Student: Which surface of the target, the bacterial small ribosomal subunit protein bS20, does this antibody Fv cover?

Target: MPNIKSAIKRVQITRKRTLRNASLKSMLRTSIKKFHVTLQSGNLEAAERQLREAIRRIDKSVTKGILHRNAAARKKSRLTRKFQAAVKEQQTQQTA

Starting Fv: VH: EVQLVESGGGLVQPGGSLRLSCAASGFTSSKTLMHWVRQAPGKGLEWVASISTLVDETYYADSVKGRFTISADTSKNTAYLQMNSLRAEDTAVYYCARDRLVFGKDPAWGLAYWGQGTLVTVSS VL: DIQMTQSPSSLSASVGDRVTITCRASQSIDNYFAWYQQKPGKAPKLLIYSATSLQSGVPSRFSGSRSGTDFTLTISSLQPEDFATYYCQQVDVFDMIYTFGQGTKVEIK

Folding the sequences together gives this model.
Amino acid sequence: MPNIKSAIKRVQITRKRTLRNASLKSMLRTSIKKFHVTLQSGNLEAAERQLREAIRRIDKSVTKGILHRNAAARKKSRLTRKFQAAVKEQQTQQTA
Amino acid sequence: EVQLVESGGGLVQPGGSLRLSCAASGFTSSKTLMHWVRQAPGKGLEWVASISTLVDETYYADSVKGRFTISADTSKNTAYLQMNSLRAEDTAVYYCARDRLVFGKDPAWGLAYWGQGTLVTVSS
Amino acid sequence: DIQMTQSPSSLSASVGDRVTITCRASQSIDNYFAWYQQKPGKAPKLLIYSATSLQSGVPSRFSGSRSGTDFTLTISSLQPEDFATYYCQQVDVFDMIYTFGQGTKVEIK
């Protein structure tokens, strides 16, 4: 019965990894939503902290094999540019 | 000096389609939230849809989900509302509006800028 | 969804009166709340943003206040140009849903 015991163990490991990956993807999506919501409220101090958290979760997704390194770099670049656009707008409002 | 100008309103039959435009001028940045708000004759204000060109997201009222599509062309500083499967209850003056949206430690919310409105009449 | 109940639906007042209009939210919201004035045939005009802050160019007789889920617009001494319809508005920033109250028509006499 060794092949049956090995098959059961492989199914259990696969289920754990599937649930972990779904949880990590959900937390990443939530962190990005929090950043977007906070950025659209105009709160740059909180949005900067949330940008750093989203970047951390993107990097973790690469380490866990959920995202390719190049896709992660594109995601981080897009989020960072959105934050930089809001900082630029703040500077325009201050010089007015 | 700053302006929002709606266009594209008119008379359309039920089940028809219409595309509204909102041209913005005098603003220093196209990175913003733009909104469509409607008002049926003799009735109150109703939010319809929003687009954020800051985070590239769209949002819809339940009454229009699946029928209306908001979009923007930031190079033209213009937002659009594509209205499909129009119904009599969609008859209204359609306003575009832009948030006050002040960035900083004490941010601010409110629809500070409004266009003049464009009338959409859905009637057989 | 957060529901807004605006009251009264209409009121009659004289020039010089103190006028109070209330919006009640069905659940607690932050200061993502605004008041608008609308005259017939015109677009709405922002009066109060962030629940209590006066928009630039709006007369100081207008004020906004908050107590829990109750939001209040006050006109301390009604002027002839203040006869209009007033709307409250909140934003559910979690879902980015904008909700207006039903409106309050302020009429002379």
């Amino acid at each position: 019965m060794p092949n049956i015991k090995s098959a059961i163990k492989r199914v259990q490991i696969t289920r754990k990894r599937t649930l972990r990956n779904a949880s990590l993807k959900s937390m990443l999506r939530t962190s990005i939503k929090k950043f977007h919501v906070t950025l659209q409220s105009g709160n740059l101090e909180a949005a900067e902290r949330q940008l750093r958290e989203a970047i951390r979760r993107i990097d973790k997704s690469v380490t866990k094999g959920i995202l390719h390194r190049n896709a992660a770099a594109r995601k981080k670049s897009r989020l960072t540019r959105k934050f930089q656009a809001a900082v630029k707008e703040q500077q325009t409002q201050q010089t007015a | 000096e700053v302006q929002l100008v709606e266009s594209g309103g008119g008379l359309v039959q039920p089940g028809g389609s219409l595309r509204l435009s909102c041209a913005a001028s005098g603003f220093t940045s196209s990175k913003t939230l733009m909104h469509w708000v409607r008002q049926a004759p003799g009735k109150g204000l109703e939010w319809v849809a929003s687009i954020s060109t800051l985070v590239d997201e769209t949002y819809y009222a339940d009454s229009v989900k699946g029928r209306f599509t908001i979009s923007a062309d930031t190079s033209k500083n213009t937002a659009y509302l594509q209205m499909n499967s129009l119904r009599a209850e969609d008859t209204a003056v359609y306003y575009c509006a832009r948030d006050r949206l002040v960035f900083g430690k004490d941010p601010a919310w409110g629809l500070a800028y409004w266009g003049q409105g464009t009338l959409v009449t859905v009637s057989s | 969804d957060i529901q807004m109940t605006q009251s009264p639906s209409s009121l009659s007042a004289s020039v010089g009166d103190r006028v109070t209009i209330t919006c009640r939210a069905s659940q607690s919201i932050d200061n993502y709340f605004a008041w608008y004035q609308q005259k017939p045939g015109k677009a709405p005009k922002l009066l109060i943003y962030s629940a209590t802050s006066l928009q630039s160019g709006v007369p100081s007789r207008f004020s906004g206040s908050r107590s829990g889920t109750d939001f209040t617009l006050t006109i301390s001494s009604l002027q002839p140009e203040d006869f209009a319809t007033y709307y409250c508005q909140q934003v559910d920033v979690f879902d980015m849903i904008y909700t207006f109250g039903q409106g309050t028509k302020v009429e002379i006499k």

Tutor: It covers parts of two helices, around K33 to S41 and K82 to Q93, plus the loop at G42 and N43. Numbering is sequential along each chain; antibody residues carry VH or VL, and unlabelled residues are the target's. None of these binders has been made or tested, so structures and binding effects alike are predictions.

Student: What happens with VH T28W and VH G104H?

Tutor: VH T28 in CDR-H1 grazes E89 and T92, while VH G104 in CDR-H3 hydrogen-bonds to G42, backbone to backbone. The variant ranks lower than the starting design, which remains the incumbent. It has no reliable pose. Glycine may allow a close approach that histidine obstructs, but the bulky tryptophan could also be responsible.

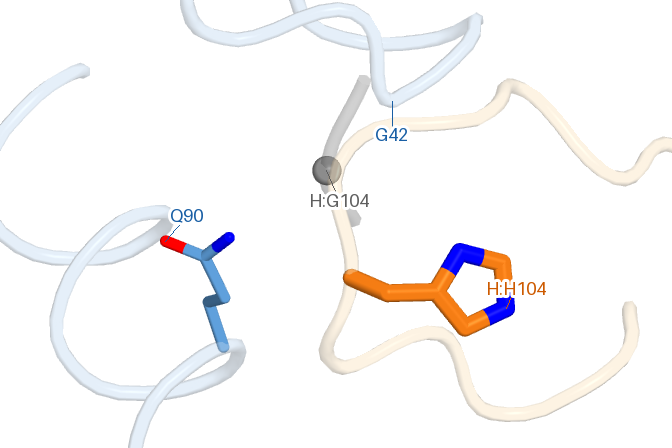
VH G104H overlaid on the earlier pose near G42 and Q90, with the old side chain gray, the new one orange and target residues blue. Each close-up shows one of several predicted models, with close polar atoms joined by dashes; the text goes by what most predictions agree on, which may be fewer bonds.

Student: How about VH F103Y with VH P107S, both in CDR-H3?

Tutor: VH F103 lies against G42, L44, A86, E89 and Q90, its backbone bonded to Q93. VH P107 rests on G42 and N43. Computed binding goes up, and this becomes the incumbent. The tyrosine keeps most of those contacts and packs on Q93 rather than A86, while the serine hydrogen-bonds to the S41 backbone. Either hydroxyl could suit this partly polar surface. Meanwhile, the salt bridge to K33 passes from VL D95 to VH E57.

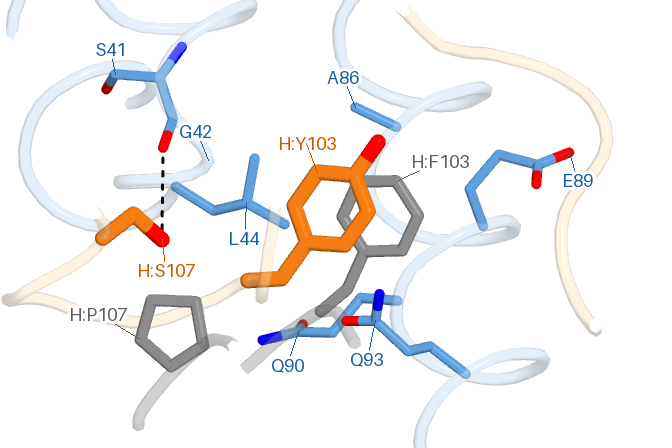
VH F103Y and VH P107S with S41, G42, L44, A86, E89, Q90 and Q93.

Student: And VL D92E with VL M96H, in CDR-L3?

Tutor: VL D92 has no lasting target contact, and VL M96 only brushes Q40. The modelled interaction gets weaker. The glutamate still finds no partner, the histidine packs on V37, and VH T28 loses a contact with A96. These small shifts offer no clear explanation.

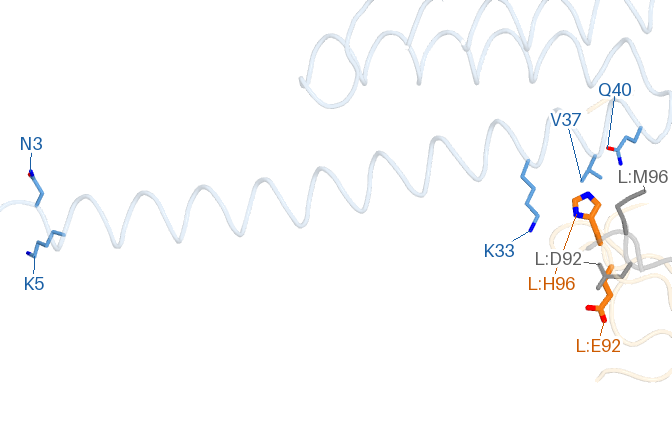
VL M96H and VL D92E with N3, K5, K33, V37 and Q40.

Student: What if two aspartates change, through VH D99R and VL D95N?

Tutor: Neither VH D99 in CDR-H3 nor VL D95 in CDR-L3 steadily touches the target in the incumbent. The pair is expected to enhance affinity and is carried forward. The arginine reaches the Q40 backbone, and the asparagine hydrogen-bonds to K33, although VH E57 loses its salt bridge. Turning idle side chains into hydrogen-bond partners plausibly helps, but their shares cannot be separated.

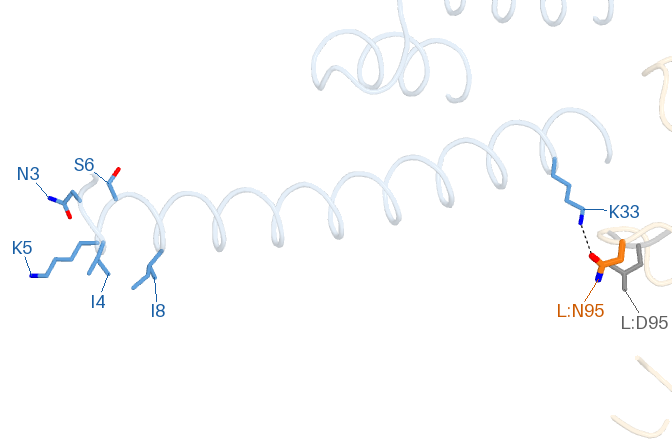
VL D95N with N3, I4, K5, S6, I8 and K33.

Student: In CDR-H2, what do VH S52G and VH V55K do?

Tutor: VH S52 hydrogen-bonds to Q40. VH V55 sits against H36 and Q40, with its backbone bonded to K82. This variant ranks far lower and has no trustworthy pose. Glycine removes the bonding hydroxyl, and lysine brings positive charge near K82; either could be costly.

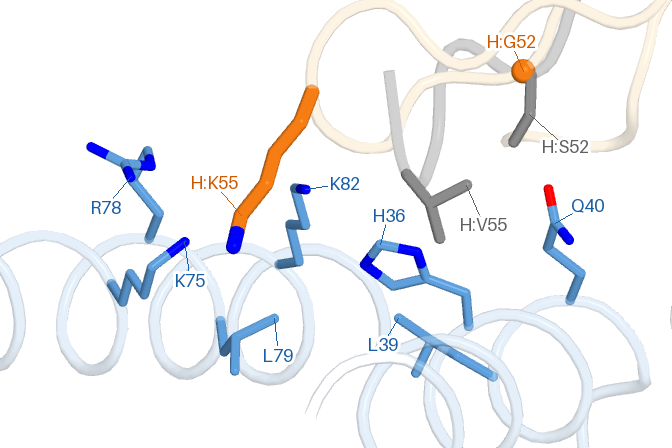
VH V55K and VH S52G overlaid on the earlier pose, with H36, L39, Q40, K82 and neighbouring residues.

Student: Suppose we take VH Y59E and VH Y103N?

Tutor: VH Y59 in CDR-H2 just skims Q40, whereas VH Y103 spreads across G42, L44, A86, E89, Q90 and Q93. Computed binding goes down sharply, leaving no dependable pose. Asparagine is probably too small to cover the ring's patch, though the glutamate may contribute.

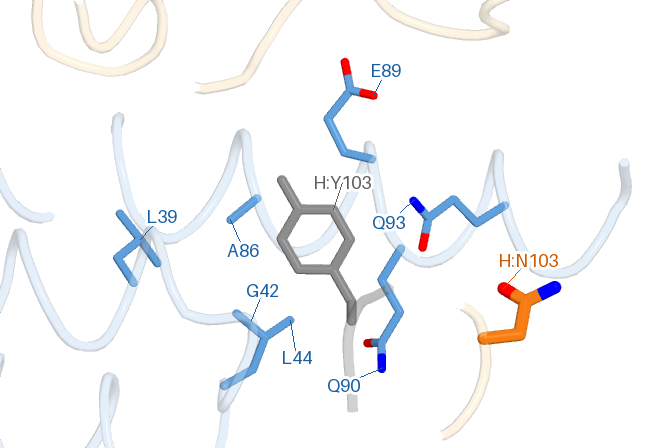
VH Y103N overlaid on the earlier pose, with L39, G42, L44, A86, E89, Q90 and Q93.

Student: And VH Y103Q together with VH V55F?

Tutor: These replace the same broadly packed tyrosine and the valine beside H36 and Q40. The modelled interaction gets much weaker, and the placement is uncertain. Glutamine is longer than asparagine but still lacks a broad, flat face, while phenylalanine may crowd the valine's site.

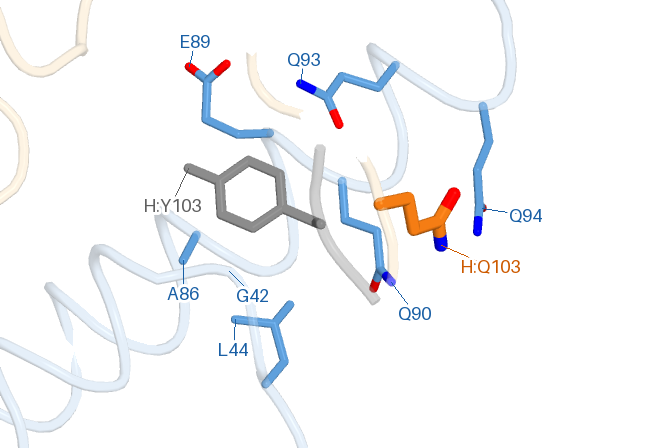
VH Y103Q overlaid on the earlier pose, with G42, L44, A86, E89, Q90, Q93 and Q94.

Student: What comes of VH V55I with VL F94E?

Tutor: VH V55 packs against H36 and Q40, and VL F94 in CDR-L3 leans on K33. Computed binding is about the same, so the incumbent stays. Isoleucine preserves the valine's contacts and adds packing on K82, while the glutamate only grazes K33 and V37. A similar branched, nonpolar side chain seems tolerated at VH 55, although a gain and a loss could be cancelling.

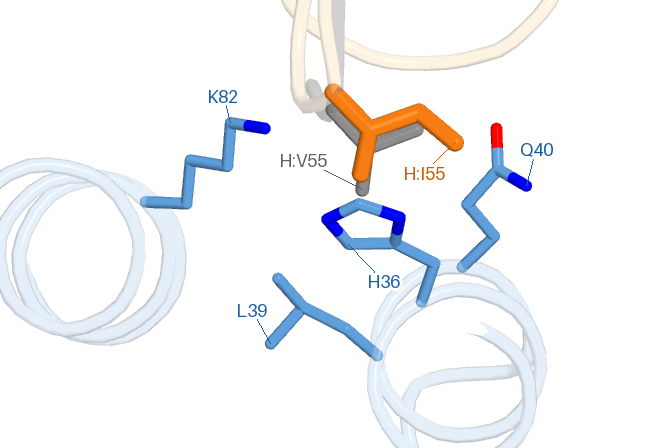
VH V55I with H36, L39, Q40 and K82.

Student: How does VH L54G fare with VH K105Q?

Tutor: VH L54 in CDR-H2 spans both helices, touching L39, Q40 and A86. VH K105 in CDR-H3 has only glancing contact with S41, G42 and N43. The swaps are expected to reduce affinity greatly, and no convincing pose emerges. Removing the leucine's nonpolar bulk is the likelier cause, though it is not isolated.

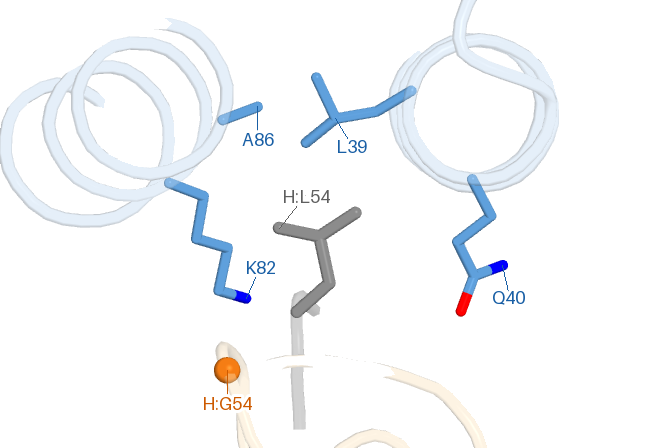
VH L54G overlaid on the earlier pose, with L39, Q40, K82 and A86.

Student: What about VH L54V and VH Y59T?

Tutor: The leucine bridges L39 and Q40 to A86, and the tyrosine skims Q40. The result ranks much lower. Valine keeps L39 and Q40 but misses A86, threonine makes no steady contact, and VL N95 loses its bond to K33. Reach may therefore matter at VH 54, although the tyrosine could matter more than its light contact suggests.

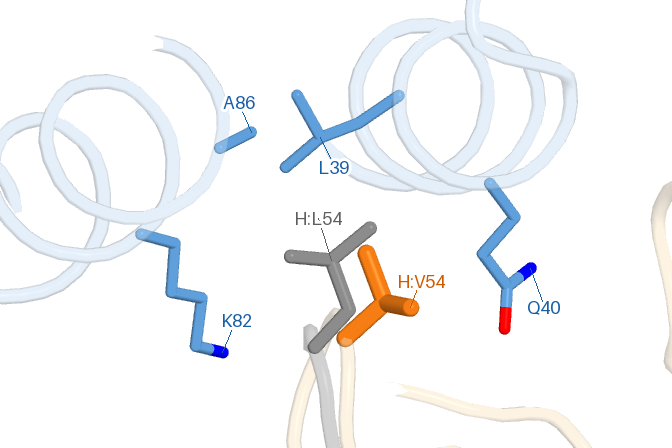
VH L54V with L39, Q40, K82 and A86.

Student: Back in CDR-H3, what follows from VH S107E and VH W109F?

Tutor: VH S107 bonds to the S41 backbone through both its hydroxyl and its own backbone. VH W109 covers Q40 and S41. Computed binding goes down. Phenylalanine retains the tryptophan's partners, but glutamate hardly touches S41. The lost hydrogen bonds are a plausible reason, though the smaller ring might also cost something.

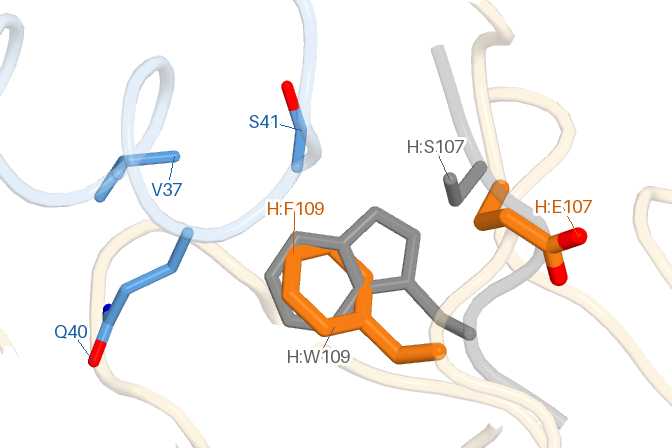
VH W109F and VH S107E with V37, Q40 and S41.

Student: And if VH Y59L accompanies VH G104Y?

Tutor: VH Y59 sits lightly by Q40, and VH G104 pairs with the G42 backbone. The modelled interaction gets far weaker, with no credible pose. Both variants placing a ring at VH 104 rank lower, suggesting there is little room. However, every variant replacing VH Y59 also ranks much lower, always with another suspect swap.

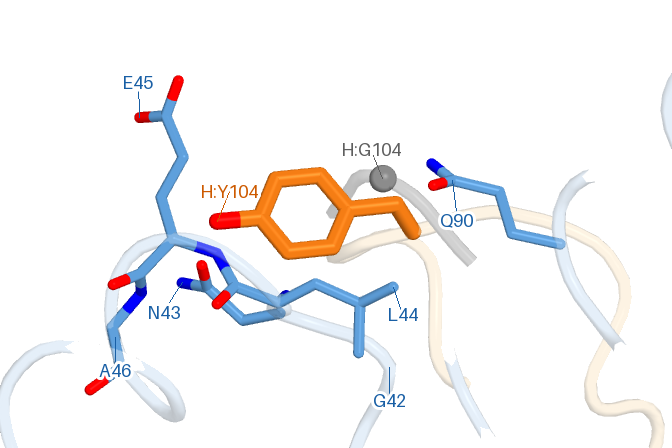
VH G104Y overlaid on the earlier pose, with G42, N43, L44, E45, A46 and Q90.

Student: What is predicted for VH L54S with VL N95L?

Tutor: VH L54 contacts L39, Q40 and A86, while VL N95 hydrogen-bonds to K33. A large reduction in affinity is expected, and the pose is unresolved. Serine, like glycine and valine, may be too short to span the helices, and a leucine side chain cannot hydrogen-bond to K33.

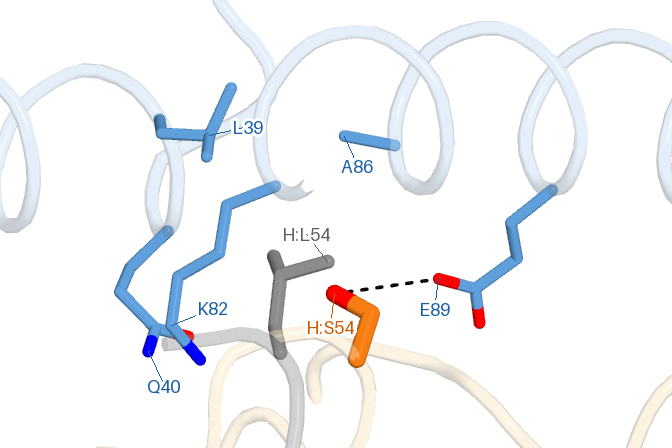
VH L54S with L39, Q40, K82, A86 and E89.

Student: Where do VH V55E and VH K105T land?

Tutor: The valine nestles by H36 and Q40, and the lysine brushes S41 through N43. They land far lower in the ranking, without a reliable pose. Glutamate might seem a match for nearby K82, but this site may prefer compact nonpolar packing to either charge. Losing VH K105 could hurt too.

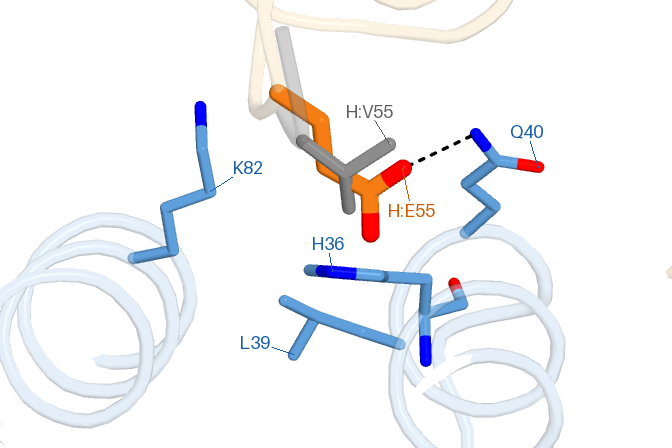
VH V55E with H36, L39, Q40 and K82.

Student: What do VH L33Q and VH A108N change?

Tutor: VH L33 in CDR-H1 scarcely touches Q40, and VH A108 in CDR-H3 has no steady contact. The modelled interaction gets stronger, making this the incumbent. The glutamine hydrogen-bonds to Q40, while the asparagine stays off the target. VH G104 gains a backbone bond to N43, though VH L54 loses Q40 and VH Y103 loses A86 and its Q93 backbone bond. Pairing one amide with another is an appealing explanation, but the asparagine could help indirectly by shaping the loop.

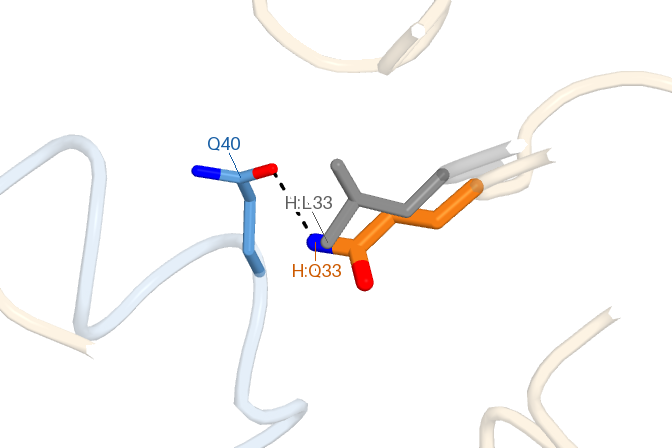
VH L33Q with Q40.

Student: And VH M34T with VL D30N?

Tutor: Neither VH M34 in CDR-H1 nor VL D30 in CDR-L1 steadily contacts the target. The ranking is essentially unchanged, and the incumbent stays. The replacements make no lasting contact either, which may explain why, despite some reshuffling elsewhere.

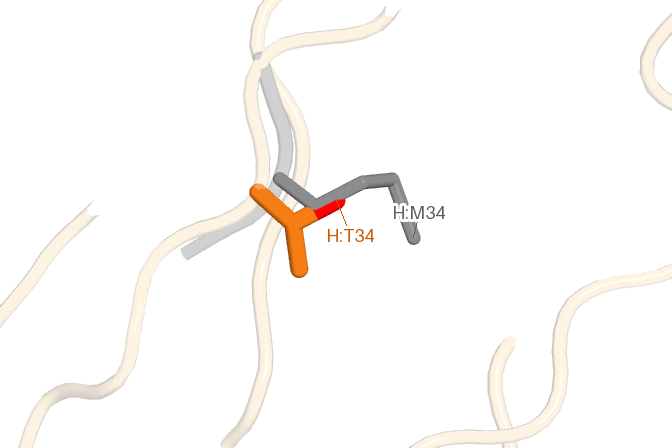
VH M34T, with no target residue close enough to draw.

Student: How do VH R99Y and VH V102H compare, in CDR-H3?

Tutor: VH R99 bonds to the Q40 backbone, and VH V102 grazes S41, G42 and Q93. Computed binding goes down. Tyrosine keeps the bond to Q40, and histidine still brushes G42 and Q93. However, VH G104 loses its bond to N43, so a subtle loop shift may be responsible.

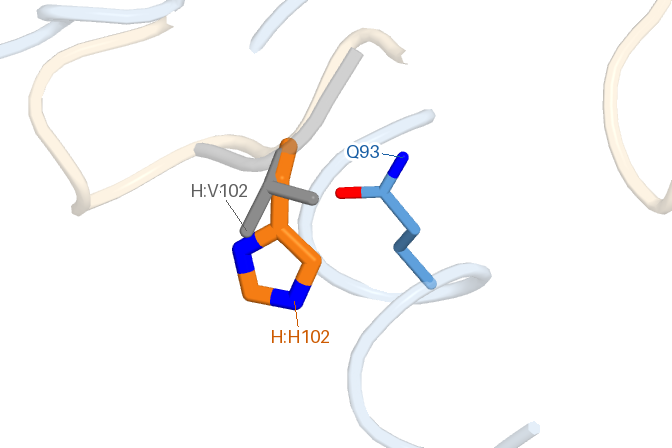
VH V102H with Q93.

Student: Which design is best overall?

Tutor: The one combining VH L33Q, VH D99R, VH F103Y, VH P107S, VH A108N and VL D95N. It ranks far higher than the start, with moderate confidence in its predicted interface.

Final Fv: VH: EVQLVESGGGLVQPGGSLRLSCAASGFTSSKTQMHWVRQAPGKGLEWVASISTLVDETYYADSVKGRFTISADTSKNTAYLQMNSLRAEDTAVYYCARRRLVYGKDSNWGLAYWGQGTLVTVSS VL: DIQMTQSPSSLSASVGDRVTITCRASQSIDNYFAWYQQKPGKAPKLLIYSATSLQSGVPSRFSGSRSGTDFTLTISSLQPEDFATYYCQQVDVFNMIYTFGQGTKVEIK

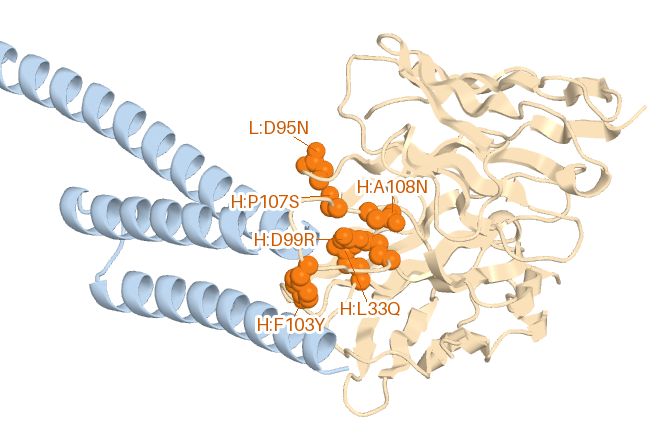
The final complex, with the target pale blue, the binder pale orange and side chains that differ from the start as orange spheres.

Student: So what does this target want from a binder?

Tutor: The predictions favor hydrogen-bond partners around Q40: glutamine at VH 33, serine at VH 52 and arginine at VH 99, with VH W109 packed alongside. They favor leucine at VH 54 to span L39 and A86, and valine or isoleucine at VH 55 against H36. In CDR-H3, they favor an aromatic ring at VH 103 across L44, E89, Q90 and Q93, glycine at VH 104 against the target's loop, and serine at VH 107 beside S41. Asparagine at VL 95 provides a partner for K33.

They argue against shortening VH 54, putting charge or a ring at VH 55, replacing the VH 103 ring with a small amide, or adding bulk at VH 104. Keeping VH Y59 and VH K105 is also prudent. Because every swap comes paired with another, each of these preferences remains an inference.